Researcher: The target is a DUF3168 domain-containing protein from a Planctomycetaceae bacterium, possibly just one domain of it: MSLATDIADAVVTELAHYAFSQDFEPKMLVLPDFSTEELETLRVSVVPGGVEIDQATRSSSKYTVTVSIGVQKRITGTPEETVATMGALVDEIADFLKSTDLSQFPAAQWHSLTNEPIYVPEHLSQKRTFTSVLSLKYLLFD

The starting design is a 70-residue helical minibinder: EDPLTADEIFMMQTLIEMAKEGSEDIEDDLEFLESFVERRSKRSDREAREALQAYLRELRRLYREQKARQ

Predicted complex (target, then binder):
């Protein structure tokens, strides 16, 4: 529990200190649930995920920690233009994180990243909202 | 260009030890280490790059030995 939140907080810190092509205030959230009004501003939510613990050696453990990042914004133009523009930002975030150490948690090493879904069609069609999710895995040995 | 940190060294040493103890996940660990070495080399000096390659070669060697016994 605290491991996942510590790593999620470290991810927030890295995102907050980098200059992306669009401005946002990253926040750690347990349950990101935004109103339509709140989504008029770009929202980047960092959500602690799971911790998988495996035996590494006879005297050490391997921790695989999952963190999710939700990127959401209400669309104001065509869905196609929004997906292209916001998708580029999502790619920036992914590229940044896969090559960035967690300065507040240096023992955790980036393992992998998945962007799924790239966007949620129902959110676009029914809520006029772009929603994309990045899933990160970090490895820690102890 | 940064030298390897104690945490990075511990991680790579642990992957090697896991392989020596007969890890069932050595193929996945090797894939991870290959990716890590590639990314980390970009900001490493010569000494660090040589160390990264040495750890990767050792894990590859252990992987091949494991497969040869199966």
């Amino acid at each position: 529990m605290s491991l996942a939140t510590d790593i999620a907080d470290a991810v927030v810190t890295e995102l907050a200190h980098y200059a992306f092509s669009q401005d946002f205030e990253p926040k750690m959230l347990v349950l990101p649930d935004f109103s339509t009004e709140e989504l008029e501003t770009l929202r980047v939510s960092v959500v602690p995920g799971g911790v998988e613990i495996d035996q590494a050696t006879r005297s050490s453990s391997k921790y695989t920690v999952t963190v999710s990042i939700g990127v959401q914004k209400r669309i104001t133009g065509t869905p196609e233009e929004t997906v292209a523009t916001m998708g580029a930002l999502v790619d920036e975030i992914a590229d940044f994180l896969k090559s960035t150490d967690l300065s507040q948690f240096p023992a955790a090493q980036w393992h992998s990243l998945t962007n799924e879904p790239i966007y949620v069609p129902e959110h676009l069609s029914q809520k006029r909202t772009f929603t994309s999710v990045l899933s990160l895995k970090y490895l820690l040995f102890d | 260009e940064d030298p390897l940190t104690a945490d990075e060294i511990f991680m790579m040493q642990t992957l090697i030890e896991m392989a020596k103890e007969g890890s069932e996940d050595i193929e996945d660990d090797l894939e991870f280490l290959e990716s890590f070495v590639e990314r980390r080399s970009k900001r490493s000096d010569r000494e660090a790059r040589e160390a990264l390659q040495a750890y990767l070669r050792e894990l590859r060697r252990l992987y091949r030995e494991q497969k040869a016994r199966q």

How does it sit?

Modeller: Every structure and outcome here is computed, not measured. Two binder helices lie against the target's strands and loops. On the first, Phe10, Met11, Thr14, Leu15 and Met18 surround the target's Phe141, while Glu21 hydrogen-bonds to the backbone of target Arg58. On the second, Phe32 rests on target His111 and Leu139, and Asp29 and Arg43 form salt bridges with target Lys62 and Asp101, respectively.

Researcher: What about tyrosine in place of Glu17, in the first helix?

Modeller: It underperforms the start in silico. Tyrosine lies against target Thr57, which the glutamate only grazed, but binder Glu21 loses its own packing there. The ring may simply displace a useful neighbour.

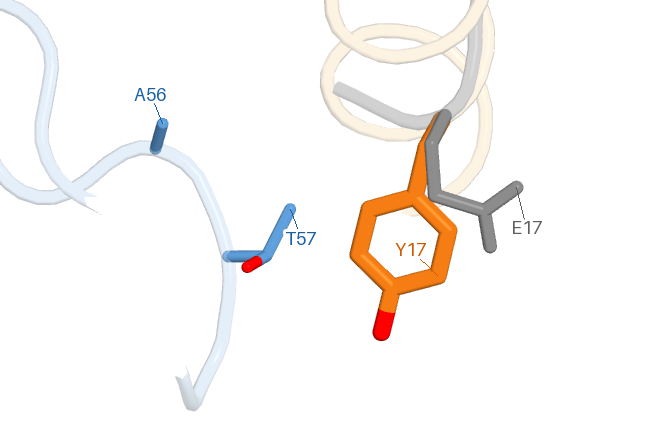
Tyrosine in place of Glu17 near target Ala56 and Thr57, with the old side chain gray, the new one orange and target residues blue. Each close-up shows one of several predicted models, with close polar atoms joined by dashes; the text goes by what most predictions agree on, which may be fewer bonds.

Researcher: Alanine in place of Phe36, in the second helix?

Modeller: That scores below the start. Phe36 only brushes target Gln109; alanine has no lasting contact, and the binder sits differently. The ring's bulk may help set the pose.

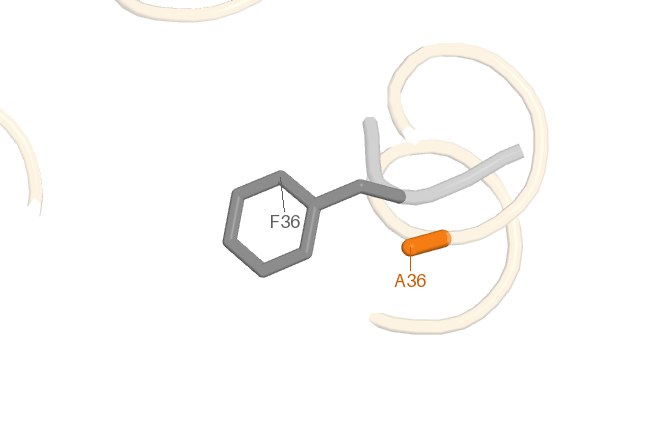
Alanine in place of Phe36, with the old binder laid onto the new pose.

Researcher: Alanine in place of Glu8, with valine in place of Phe32?

Modeller: The pair comes out far behind in the prediction, with no reliable pose. Alanine removes a negative charge near target Asp101, but valine offers much less surface to cover His111 and Leu139. Their effects can't be separated.

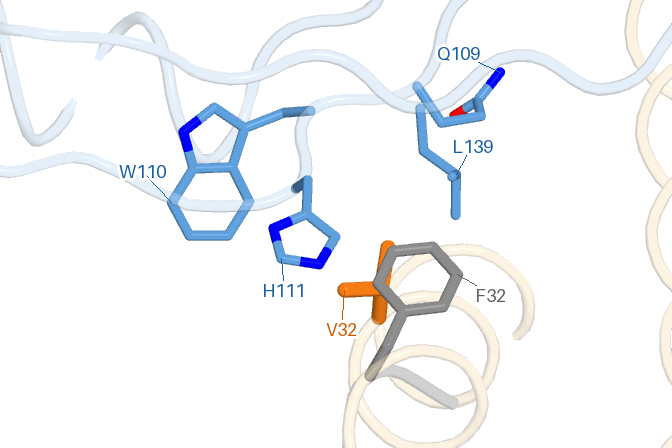
Valine in place of Phe32, with target Gln109, Trp110, His111 and Leu139.

Researcher: Asparagine in place of Met11, and methionine in place of Phe32?

Modeller: The calculation strongly disfavors them, and placement becomes uncertain. Met11 lay against target Gln109 and Phe141, where asparagine is shorter and polar, while methionine lacks Phe32's flat ring. Either could be responsible.

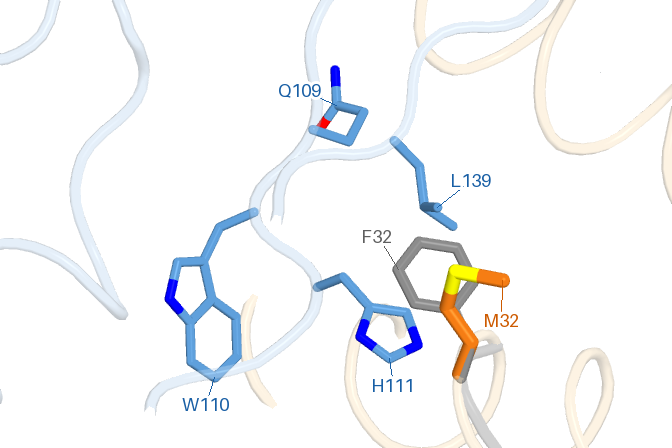
Methionine in place of Phe32, laid onto the earlier pose near target His111 and Leu139.

Researcher: And aspartate in place of Phe32, alone?

Modeller: It is far inferior by the score, and no dependable complex emerges. A small charged group replaces the ring covering target His111 and Leu139, suggesting that this patch needs a large nonpolar partner.

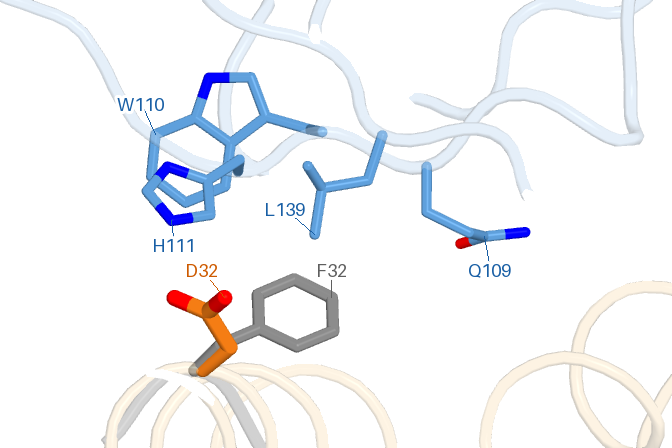
Aspartate in place of Phe32, laid onto the earlier pose near target His111 and Leu139.

Researcher: Tyrosine in place of Phe10, phenylalanine in place of Glu21 and asparagine in place of Asp29?

Modeller: This design scores far below the start and finds no settled position. It alters the contact with target Phe141, removes the side chain that hydrogen-bonds to Arg58 and neutralizes Lys62's partner. No single edit can be blamed.

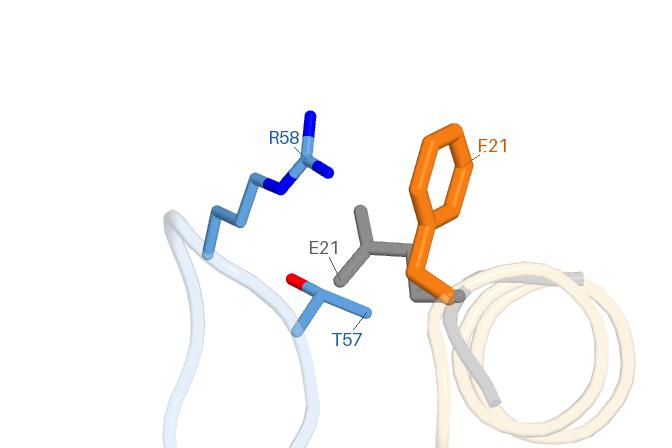
Phenylalanine in place of Glu21, laid onto the earlier pose near target Thr57 and Arg58.

Researcher: Serine in place of Asp45, in a loop, with isoleucine in place of Ala51, in the third helix?

Modeller: They underperform badly in silico, leaving the pose in doubt. Neither original residue steadily touches the target, so contacts don't explain it. The binder's own fold might be disturbed.

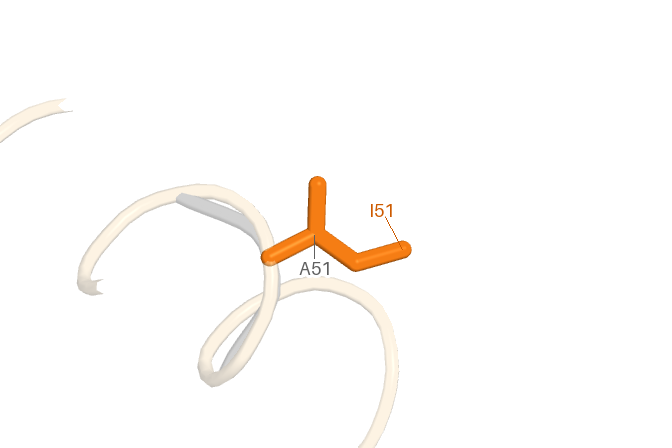
Isoleucine in place of Ala51, laid onto the earlier pose.

Researcher: Leucine in place of Met18, plus glutamine in place of Phe32?

Modeller: Together they come out well behind in the prediction, without a trustworthy pose. Leucine keeps nonpolar character where Met18 met target Ala56 and Phe141. Glutamine puts an amide where the ring covered Leu139, making it the likelier cause, though it isn't isolated.

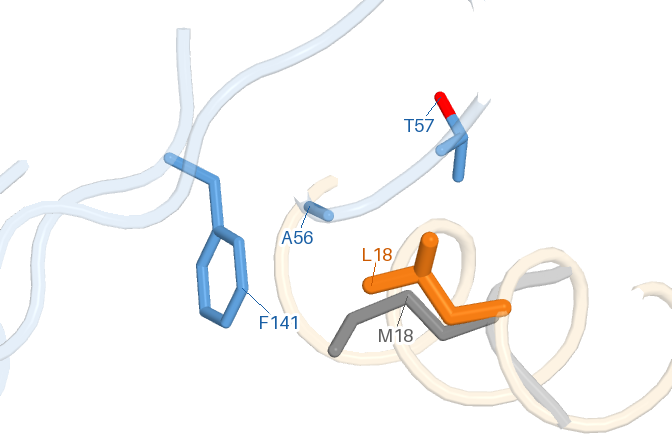
Leucine in place of Met18, laid onto the earlier pose near target Ala56, Thr57 and Phe141.

Researcher: Threonine in place of Phe36?

Modeller: By the score it is far inferior, with no convincing placement. Losing a faint touch on target Gln109 hardly accounts for that. Like alanine, threonine is small, so Phe36 may be supporting the binder's helices.

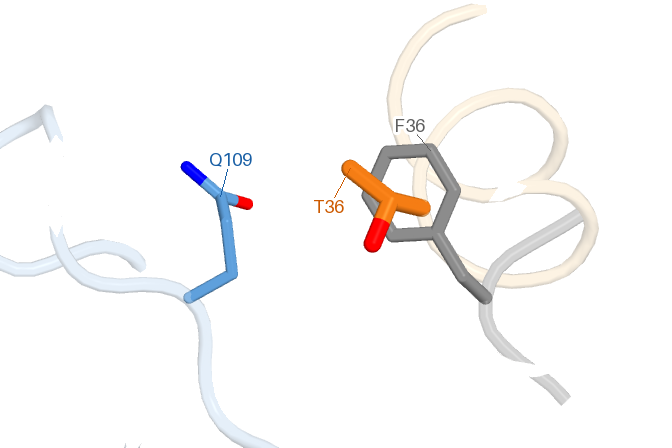
Threonine in place of Phe36, with target Gln109.

Researcher: Tyrosine in place of Glu8, in the first helix?

Modeller: It is heavily disfavored by the calculation, and the binder has no clear resting place. Glu8 sits near the like charge of target Asp101, so removing it might be expected to help. The contacts leave this result unexplained.

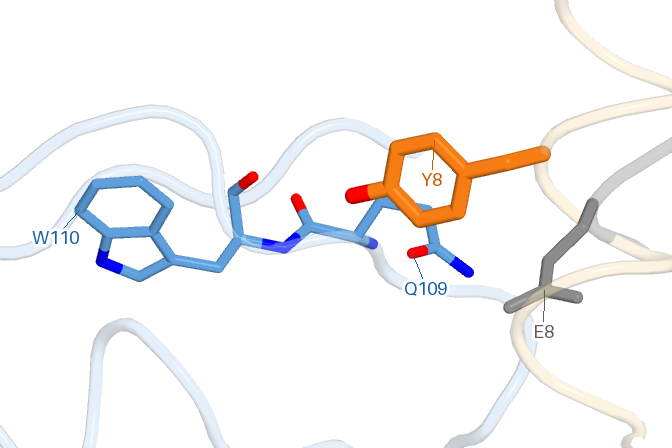
Tyrosine in place of Glu8, laid onto the earlier pose near target Gln109 and Trp110.

Researcher: Asparagine in place of Asp29, by itself?

Modeller: It outperforms the start in silico and becomes the best design so far. Asn29 only skims target Lys62, and binder Asp25, a helical turn away, takes over the salt bridge. That pairing may suit the lysine better.

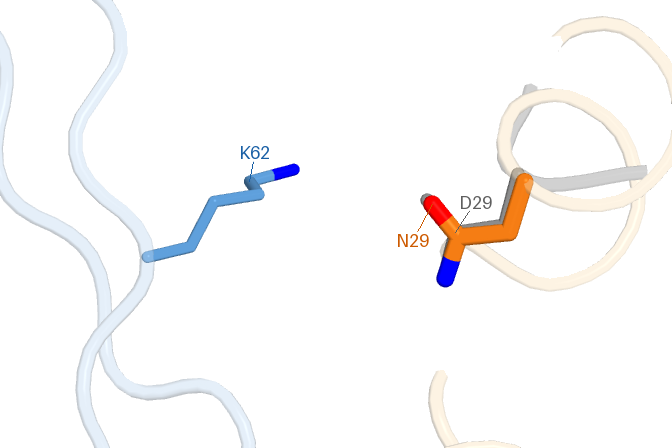
Asparagine in place of Asp29, with target Lys62.

Researcher: On that design, glutamate in place of Asp7, arginine in place of Glu21 and methionine in place of Phe36?

Modeller: These score far below the best design so far, and the pose is unresolved. Glu21 had both its backbone hydrogen bond and a salt bridge with target Arg58, which arginine would probably repel. But Asp7's packing on target Ala107 and Phe36's ring are altered too, so the cause is uncertain.

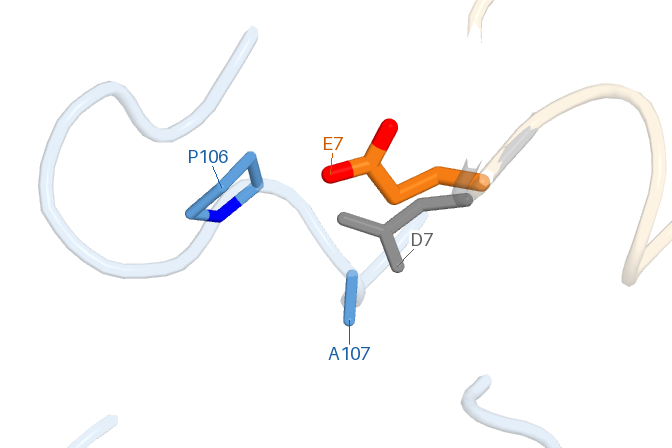
Glutamate in place of Asp7, laid onto the earlier pose near target Pro106 and Ala107.

Researcher: Lysine in place of Phe10, with glutamine in place of Glu17?

Modeller: The pair comes out ahead in the prediction and is carried forward alongside Asn29. Lys10 gives up the contact with target Phe141, while Gln17 settles against Thr57, which glutamate scarcely reached. Being slimmer than tyrosine, glutamine may fit without crowding Glu21, though neither edit earns the credit alone.

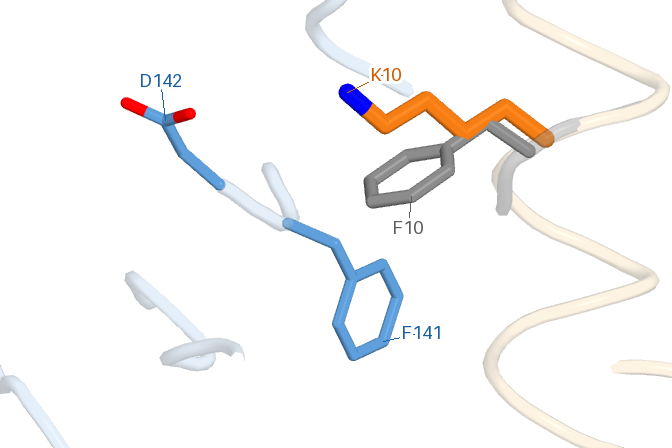
Lysine in place of Phe10, with target Phe141 and Asp142.

Researcher: Asparagine in place of Glu21?

Modeller: It falls far behind the best design so far in the prediction. The shorter side chain loses the hydrogen bond and packing with target Arg58 and hardly reaches Thr57. Binder Phe32 gains contact with target Gln109, while binder Asp7 leaves target Pro106. Glutamate's reach and charge probably help anchor this end.

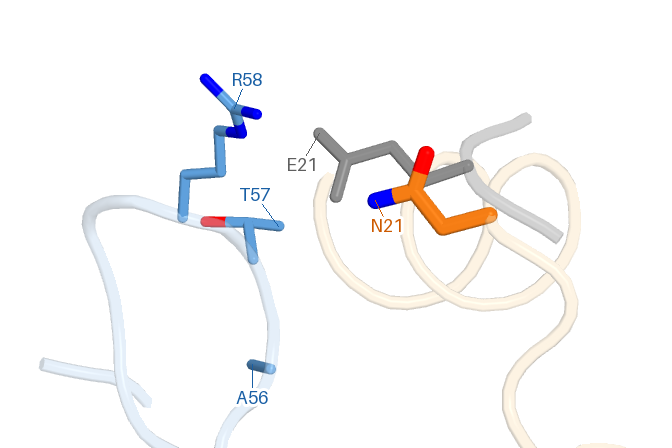
Asparagine in place of Glu21, with target Ala56, Thr57 and Arg58.

Researcher: Alanine in place of Met18, glycine in place of Ala19 and glutamine in place of Asp25?

Modeller: This design is superior by the score, so all three edits join the best design so far. Ala18 drops Met18's packing on target Phe141 and only brushes Ala56 and Thr57. Position 19 makes no steady contact either way. Gln25 trades the salt bridge with target Lys62 for a hydrogen bond, and Asn29 now bonds to that lysine too. Gln25 also lies against target Asp54, where a neutral amide may be more welcome than an acid, but no edit is isolated.

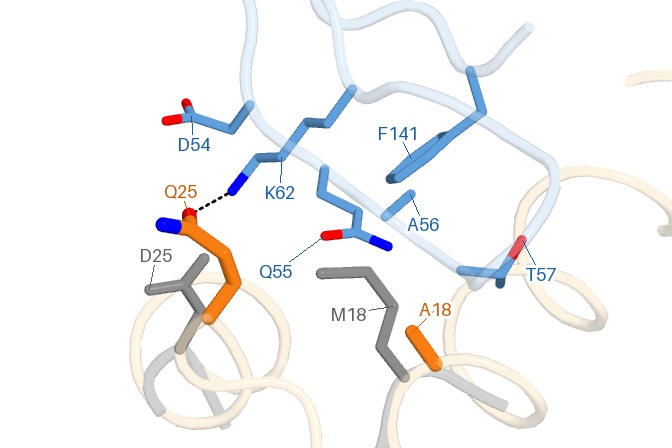
Alanine in place of Met18 and glutamine in place of Asp25, with target Asp54, Ala56, Thr57, Lys62 and Phe141.

Researcher: Leucine in place of Glu21?

Modeller: The calculation disfavors it by a wide margin, giving no secure pose. Leucine's side chain cannot hydrogen-bond to the backbone of target Arg58. As with asparagine, losing that link is a plausible cause.

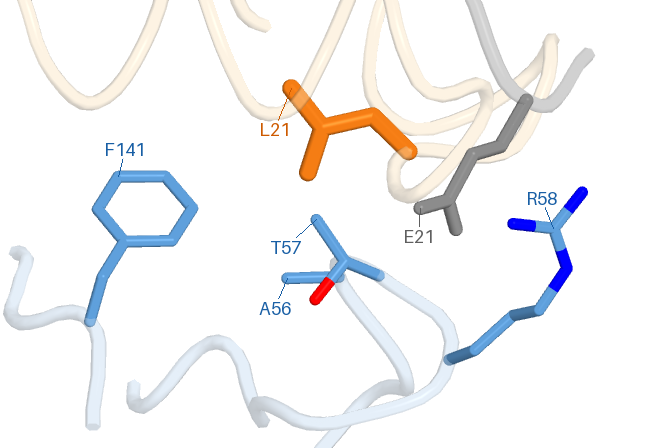
Leucine in place of Glu21, laid onto the earlier pose near target Thr57 and Arg58.

Researcher: Glutamate in place of Ala18, with histidine in place of Arg43?

Modeller: They greatly underperform the best design so far in silico, and its pose is no longer assured. Glutamate brings charge beside target Ala56 and Phe141, while histidine, shorter and mostly neutral, is unlikely to keep Arg43's salt bridge with target Asp101. Either might do the damage.

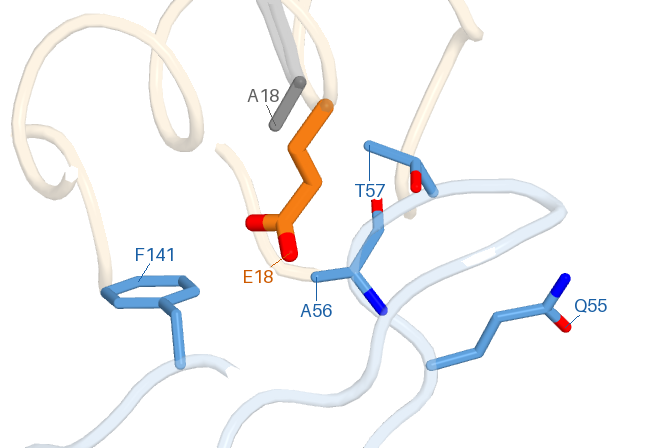
Glutamate in place of Ala18, with target Gln55, Ala56, Thr57 and Phe141.

Researcher: Which design is best overall?

Modeller: The one carrying Lys10, Gln17, Ala18, Gly19, Gln25 and Asn29. It scores far above the start, and its interface is predicted with confidence: EDPLTADEIKMMQTLIQAGKEGSEQIEDNLEFLESFVERRSKRSDREAREALQAYLRELRRLYREQKARQ

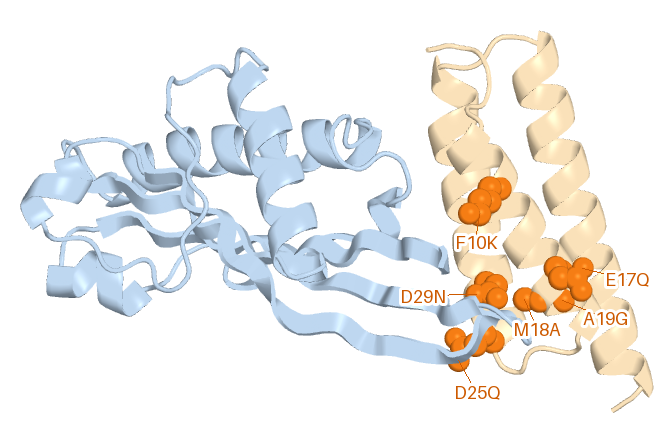
The final complex, with the target pale blue, the binder pale orange and side chains that differ from the start as orange spheres.

Researcher: What does this target want from a binder?

Modeller: The predictions favor glutamate at binder position 21, reaching the backbone of target Arg58, and phenylalanine at 32, covering target His111 and Leu139. They also favor keeping Phe36 and Glu8, for reasons the contacts don't reveal.

The best design has neutral amides at 17, against target Thr57, and at 25 and 29, bonding to target Lys62. Binder Met11, Thr14 and Leu15 cover target Phe141, so large nonpolar residues at 10 and 18 appear dispensable. Binder Asp7 meets target Pro106 and Ala107, Arg39 bonds to the backbone of target Trp110, and Arg43 pairs with target Asp101. None of these positions except 17 and 29 is edited alone, so their preferences are less certain.

The predictions argue against tyrosine at 8 or 17, shorter or nonpolar side chains at 21, an acid at 32 and small residues at 36.